Designing a nanobody against the protein Q9XHZ8

The target, UniProt entry Q9XHZ8: MGDTKVETISRLAQWRIENFGPCSFKKSDPFKVGIWNWHLSIERNRYLSVRLFPELSRVSKEQPPVAKFVLRVSNVGPNRRFYISPVYEKLLRTTDDCVWHVDSSFHGRFTIDVEFLDLKICPVNGGEASPVWPTDATMQSISTQTTLKCLSRMLEESILTDVIIHTADGTLSAHKAILSASSTVFKSMFHHDLMEKESSTIHIDDMSRESCMALLSYLYGNITQEEFWKHRLALLGAANKYDITDLKAACEESLMEDINSSNVLERLQEAWLYQLEKLKKGCLMYLFDFGKIYDVREEISSFFRQADRELMLEMFQEVLSVWKPV

The starting nanobody, numbered sequentially along its chain: EVQLLESGGGEVQPGGSLRLSCAASGFTFSSYVISWYRQAPGKQREWVSTITRGGSTNYADSVKGRFTISRDNAKNTLYLQMSSLRAEDTAVYYCAAFGFTGSTEFDYWGQGTLVTVKP

Here is the predicted structure of the unmutated complex.
């Protein structure tokens, strides 16, 4: 239920497909981006064909979209695979204006993403297309870019740093103001003007220097996707310890994306430890998908010997909800 | 009105133990990061310990392993269990709450409770 709905956030649309068999066709429910309702559809012949198109309407006929976008397909399960389309830039009037052939076979559960890089309304009279979103050259955009460059330099060049962080295997320099603005725990540590005499030095003994640098990169706004992915477990722990709620949520979302049989039990335990409700439910849904709990049959006994009693009760209740008697 | 009321201070011998309490009222206690601070005679106020809304704890190096911070959200009370007390732990101990209001920055402070460790 609900596997036809596309979720949208700003310029990103995601279609989570729960079960796709051979020789199948599926079309999503409409989703709104800009002034149009859109559909995604998938079809299997020799390979997976993905289509993006506006719902046929007076609006799409009179004001068709000119879109710059990227499509992505990723599976959910062992040996996670990603396929990314070229950047398309197209006037989209019909279902045939965007067809992406994925040179791979996808079955069962997978996800289709659309990232709209630019979106314009094409005038019927042949005038210039008007943008749906503000241009990147606005004064606010310039100000934001300048600020991010300043923060990056402050960290990389240690400009006027006022705290030294001792990690498990090295030291880093940072700014109390940045730490305090991003974490109420750090705010409490540095709140008083006279701050503790040892407060020019703090200890984060549970992080390596490299993982702590990833945390600082996040707080200063210059963390890369590679850096985040590499350190997401350490960042989750730090986000929990220092009450950085947006980072905690981002780590949870990332850990949900690659749940598989080799990590699901560990992630369920982590979700319990850090009270991550979405990750917990994602792990439970994975386990109770048809056949998946069999894949962990040899690990499950060891898991149950060590799991919290309340977690085991919750797992049992989830089994009962899936196994409804008539 | 917001109130933070510390109690449990007193005199103790070196190596002894005390448990400080901070009773909170006038705000949603469970939504705040709560901390202990102390100020010894003639010294600047210093941070001692912090406990998050989720129960994670952090300690100053000078008290690690000897002091334990805890909270009871049902009783709106913050605790500091102090053990292996030393003369340098002599100070007035304050609790403070730090949180959010969306648009309003706030600090709430208690009046303090005196801990004296006799030499």
């Amino acid at each position: 239920m609900g596997d036809t709905k596309v979720e949208t956030i700003s310029r990103l649309a995601q279609w989570r497909i729960e079960n796709f068999g051979p020789c199948s066709f599926k079309k999503s429910d409409p989703f709104k981006v800009g002034i149009w309702n859109w559909h995604l559809s998938i079809e299997r012949n020799r390979y997976l064909s993905v289509r993006l198109f506006p719902e046929l309407s007076r609006v799409s006929k009179e004001q068709p979209p000119v879109a710059k976008f990227v499509l992505r397909v990723s599976n959910v399960g062992p040996n996670r695979r990603f396929y990314i389309s070229p950047v398309y830039e197209k006037l989209l009037r019909t279902t045939d204006d965007c067809v992406w052939h994925v040179d791979s076979s996808f079955h069962g559960r997978f996800t289709i993403d659309v990232e709209f890089l630019d979106l314009k309304i094409c005038p019927v009279n042949g005038g210039e297309a008007s943008p749906v979103w503000p241009t990147d050259a606005t004064m606010q955009s310039i100000s934001t870019q300048t600020t991010l460059k300043c923060l990056s330099r402050m960290l990389e060049e240690s400009i006027l740093t006022d705290v030294i962080i001792h990690t498990a295997d090295g030291t880093l320099s940072a700014h109390k103001a940045i730490l305090s603005a991003s974490s109420t725990v750090f705010k409490s540590m540095f709140h008083h003007d006279l701050m503790e005499k040892e407060s020019s030095t703090i200890h984060i003994d549970d992080m390596s220097r490299e993982s702590c640098m990833a945390l600082l990169s996040y707080l200063y706004g210059n963390i890369t996707q590679e850096e985040f992915w590499k350190h997401r477990l350490a960042l989750l722990g730090a986000a929990n310890k220092y009450d950085i709620t947006d980072l905690k949520a981002a780590c949870e979302e990332s850990l949900m994306e690659d749940i598989n049989s080799s990590n699901v039990l560990e992630r369920l335990q982590e979700a319990w430890l850090y009270q991550l409700e979405k990750l917990k439910k994602g792990c439970l849904m994975y386990l109770f998908d048809f056949g998946k709990i069999y894949d962990v049959r040899e690990e499950i006994s060891s898991f149950f010997r060590q799991a919290d009693r309340e977690l085991m009760l919750e797992m049992f209740q989830e089994v009962l909800s899936v196994w409804k008697p008539v | 009105e917001v109130q933070l009321l510390e109690s449990g201070g007193g005199e103790v011998q070196p190596g002894g133990s005390l448990r400080l309490s901070c009773a909170a009222s006038g705000f949603t206690f469970s939504s705040y990061v709560i901390s202990w601070y102390r100020q010894a005679p003639g010294k600047q106020r210093e941070w001692v310990s912090t406990i998050t809304r989720g129960g994670s704890t952090n300690y100053a190096d000078s008290v690690k392993g000897r002091f334990t911070i805890s909270r009871d959200n049902a009783k709106n009370t913050l605790y500091l269990q102090m053990s292996s007390l030393r003369a340098e732990d002599t100070a007035v101990y304050y609790c403070a709450a730090f949180g959010f209001t969306g648009s309003t920055e706030f600090d709430y402070w208690g009046q303090g409770t005196l801990v004296t460790v006799k030499p």

All structures and binding outcomes here come from evaluating computer models, not from measurement.

What happens with V33I+D61E+F98V, which alters the nanobody's CDR1, framework and CDR3, respectively? Computed binding probably goes down. In the starting design, Val33 rests against target Thr184, Asp61 hydrogen-bonds to target His203, and Phe98 lies against target Ser188 and His191. The mutant cannot be placed reliably on the target, and no single change can be blamed.

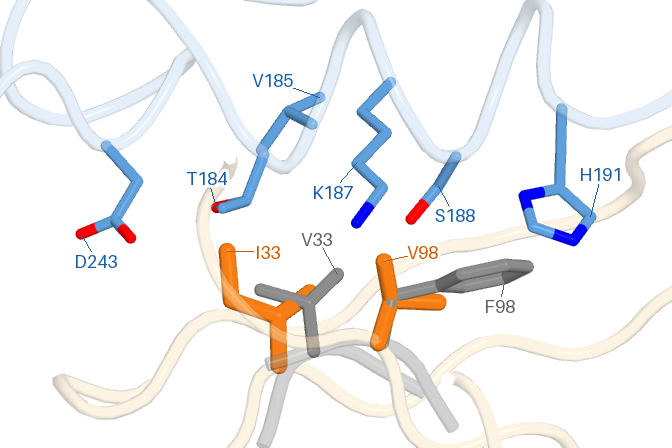
V33I and F98V near target Thr184, Ser188 and His191, with old side chains gray, new ones orange and target residues blue. Only one of the repeated predictions is pictured each time, with dashes for its possible hydrogen bonds; the discussion ignores those that don't recur across predictions.

How does T50V+F98D+D107N, spanning CDR2 and CDR3, fare? It is predicted to bind worse than the starting design. Valine lacks the hydroxyl that Thr50 offers target Ser188, aspartate replaces the Phe98 ring with a charge, and asparagine neutralizes Asp107, which grazes target His191. Any of these could matter, but the model finds no dependable binding position.

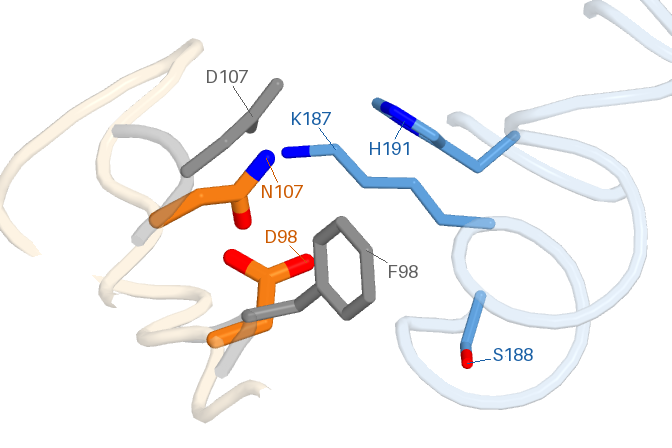
F98D and D107N beside target Lys187, Ser188 and His191.

What does D61A+T101S do? Computed binding holds steady. Framework Ala61 gives up the hydrogen bond to target His203, while CDR3 residue 101 makes no lasting contact as either threonine or serine. That bond appears dispensable, and the starting design remains the parent sequence.

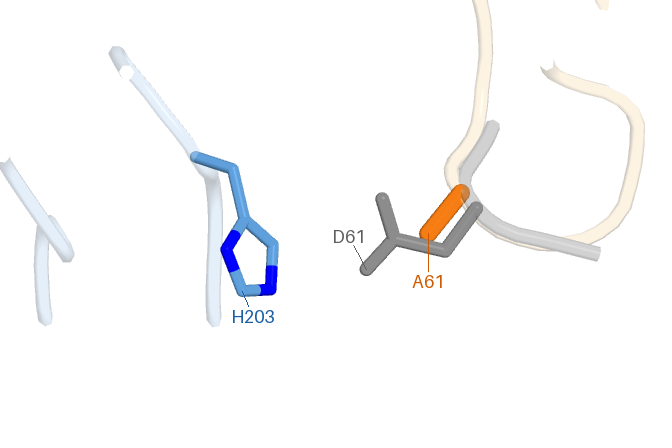
D61A next to target His203.

What about F100W+T104Y, both in CDR3? Predicted binding is about the same, so neither change is kept. Trp100 reaches target Thr184, where phenylalanine has no consistent contact, and nanobody Ser56 settles against target Lys241. Residue 104 stays unengaged. New contacts evidently do not guarantee a gain.

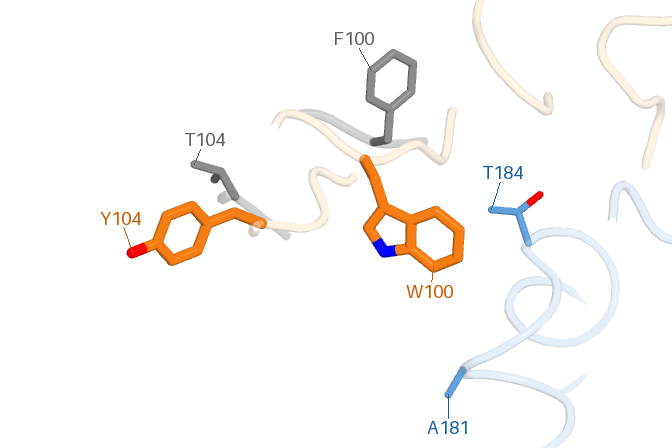
F100W and T104Y with target Ala181 and Thr184.

How does another CDR3 combination, F100W+T101S+S103G, compare? It is predicted to bind better and becomes the parent sequence. Trp100 now lies against target Ala181 and Thr184, while residues 101 and 103 have no stable contact before or after. The larger ring may cover this helical surface better, perhaps helped by a more flexible loop, but the three changes share the credit.

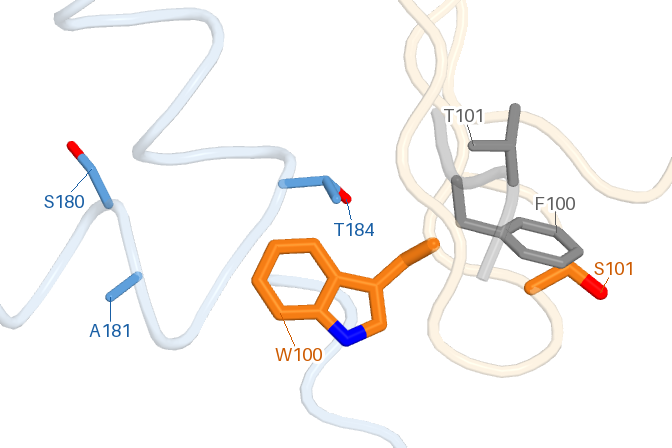
F100W and T101S near target Ser180, Ala181 and Thr184.

What is the effect of T50L in CDR2? It is predicted to destabilize the complex and is dropped. Both side chains touch target Val185, but other contacts move. Nanobody Tyr37 and Arg45 trade target His192 for Leu194, nanobody Asp107 loses a salt bridge to target Lys187, and nanobody Glu46 approaches the like-charged target Glu196. Leucine may be too bulky here, nudging the framework out of place.

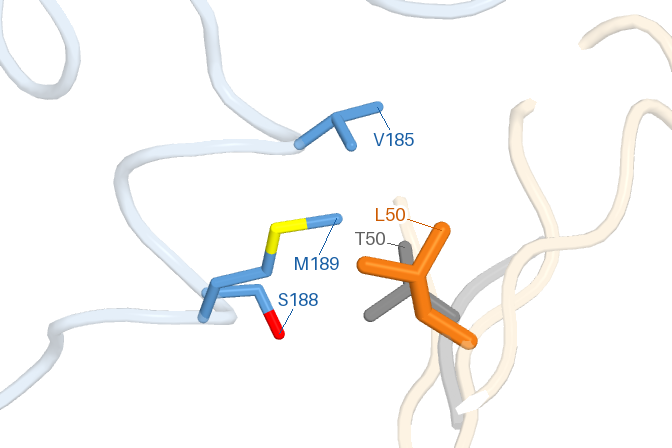
T50L among target Val185, Ser188 and Met189.

What follows from G54T, also in CDR2? Computed binding is essentially unchanged, and the parent sequence stands. Glycine only brushes target Gln275, whereas threonine sits against it and hydrogen-bonds to target Asn240. However, nanobody Ser56 loses its own bond to that asparagine, and framework contacts around target His192 rearrange, so gains and losses may cancel.

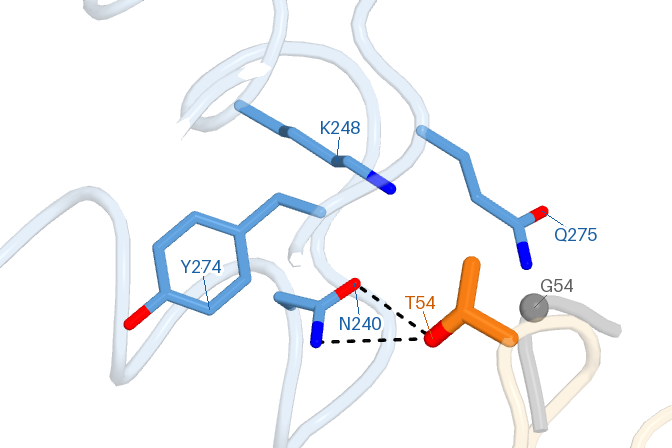
G54T with target Asn240, Lys248, Tyr274 and Gln275.

And if a CDR3 change joins it, giving G54T+F98I? Computed binding goes up, and both changes enter the parent sequence. Thr54 again engages target Asn240 and Gln275. Ile98 keeps phenylalanine's contact with target His191 but exchanges target Ser188 for Lys187, while nanobody Tyr37 closes against that serine. Since G54T alone is neutral, F98I appears to make the difference, perhaps because the smaller hydrophobic side chain leaves room for a closer fit.

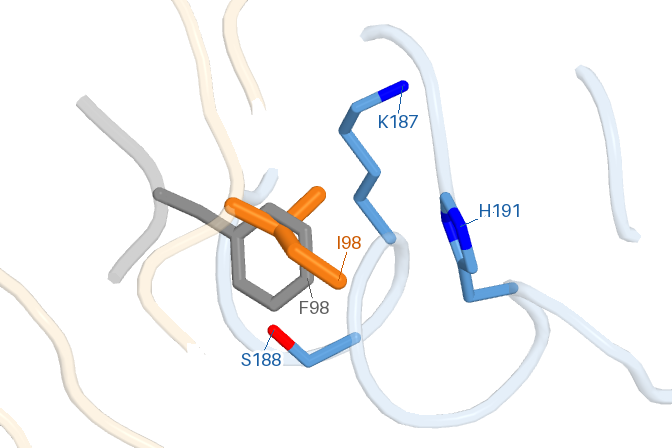
F98I beside target Lys187, Ser188 and His191.

What does the framework change D61A do alone? It is expected neither to help nor to hurt, and is not kept. The hydrogen bond to target His203 disappears along with some packing elsewhere. A new salt bridge from nanobody Lys64 to target Asp205 and a backbone hydrogen bond from nanobody Thr54 to target Gln275 may compensate.

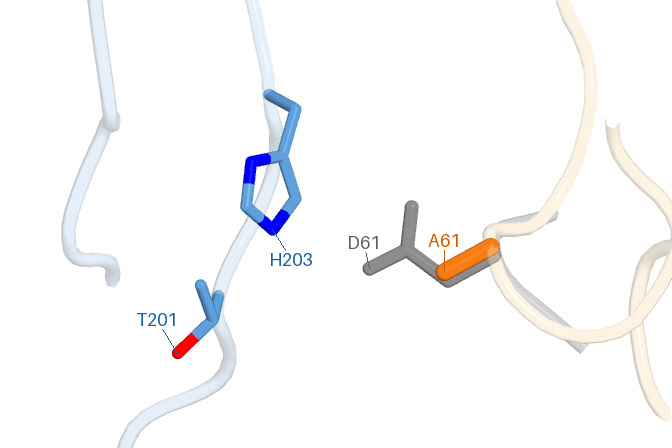
D61A near target Thr201 and His203.

How does K64Q+F106Y turn out? This mutant is predicted to bind far worse and is discarded. In the parent sequence, framework Lys64 only skims target His203 and Asp205, and CDR3 Phe106 has no persistent contact. The mutant's placement is uncertain, and those sparse contacts do not explain so large a drop.

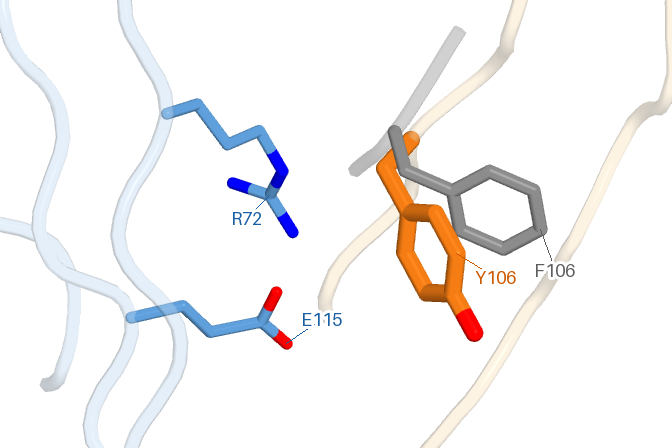
F106Y near target Arg72 and Glu115, with the parent nanobody overlaid on the mutant's pose.

What comes of reworking CDR2 with T50K+R53Y+T54H? Computed binding falls sharply, so the parent sequence stays. The changes put a long, charged side chain where Thr50 meets target Val185, remove the Arg53 charge that pairs with target Asp243, and replace the threonine bonded to target Asn240. Each is a plausible cost, but no trustworthy pose emerges to distinguish them.

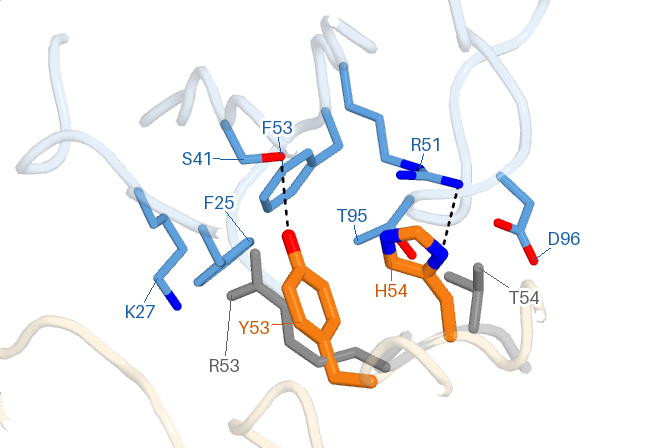
R53Y and T54H with target Phe25, Arg51, Phe53 and Asp96, the parent nanobody superimposed on the mutant's pose.

Where does D61A+T104Y+F106Y lead? It is predicted to stabilize the complex and becomes the parent sequence. Ala61 loses the bond to target His203, and CDR3 residues 104 and 106 make no regular target contact before or after, leaving the gain unexplained. Because D61A alone is neutral, one or both tyrosines probably contribute, possibly by shaping the loop. F106Y is evidently tolerated in this combination.

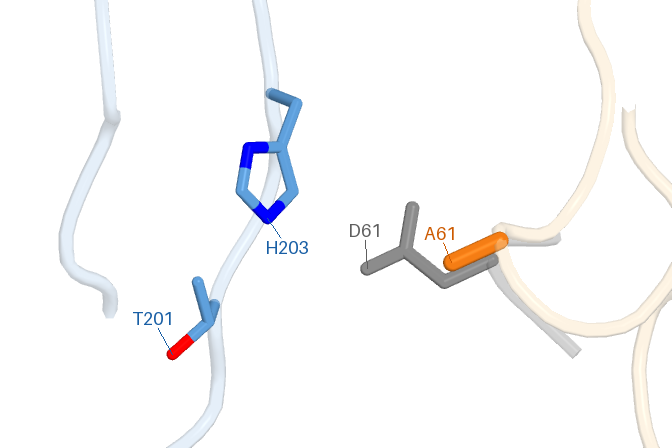
D61A alongside target Thr201 and His203.

What does lengthening a CDR2 side chain with S56Q do? Predicted binding stays level, and serine is retained. Glutamine lies more fully against target Asn240 and Lys241, which serine only grazes. The cost of ordering a flexible side chain may offset that extra contact.

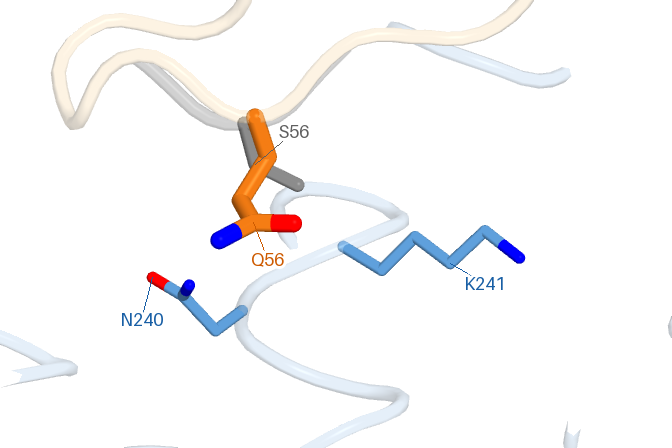
S56Q beside target Asn240 and Lys241.

How does T52N+T54S+W100T, across CDR2 and CDR3, compare? It is expected to bind about equally well and is not adopted. Where Thr52 makes only glancing contact, Asn52 hydrogen-bonds to target Asp243 and the backbone of target Asn240 and Lys241. Ser54 preserves the bond to target Asn240. Thr100, however, surrenders most of tryptophan's coverage of target Ala181 through Thr184 and Lys187, and the nanobody shifts. Polar gains in one loop may balance lost packing in the other.

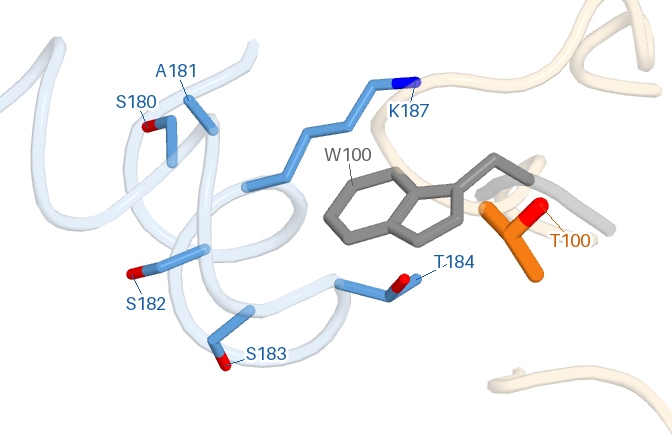
W100T with target Ser180 through Thr184 and Lys187.

The best design overall carries G54T+D61A+F98I+F100W+T101S+S103G+T104Y+F106Y. It is predicted to bind far better than the start, with moderate confidence in the modelled interface.

Its sequence: EVQLLESGGGEVQPGGSLRLSCAASGFTFSSYVISWYRQAPGKQREWVSTITRTGSTNYAASVKGRFTISRDNAKNTLYLQMSSLRAEDTAVYYCAAIGWSGGYEYDYWGQGTLVTVKP

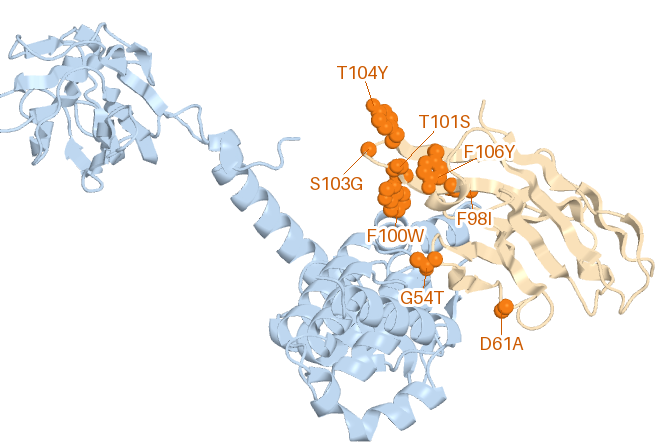
The whole final complex, with the target pale blue, the nanobody pale orange and side chains that differ from the start as orange spheres.

The predictions favor hydrophobic CDR3 side chains on this target: Ile98 against target Lys187 and His191, and Trp100 across target Ala181 through Thr184, although a mutant with Thr100 and extra CDR2 hydrogen bonds does as well. In CDR2 they favor compact side chains, with Thr50 against target Val185 and a hydroxyl at position 54 for target Asn240. The best design also retains salt bridges from Arg53 to target Asp243 and from Glu105 to target Lys187, while its Ser35, Tyr37, Arg45, Trp47 and Trp109 hold the target stretch from Ser188 to His192.

The nanobody's hydrogen bond to target His203 appears optional. The predictions argue against extra bulk at nanobody position 50 and, less certainly because these changes come in groups, against a negative charge at 98 or losing the positive charges at 53 and 64.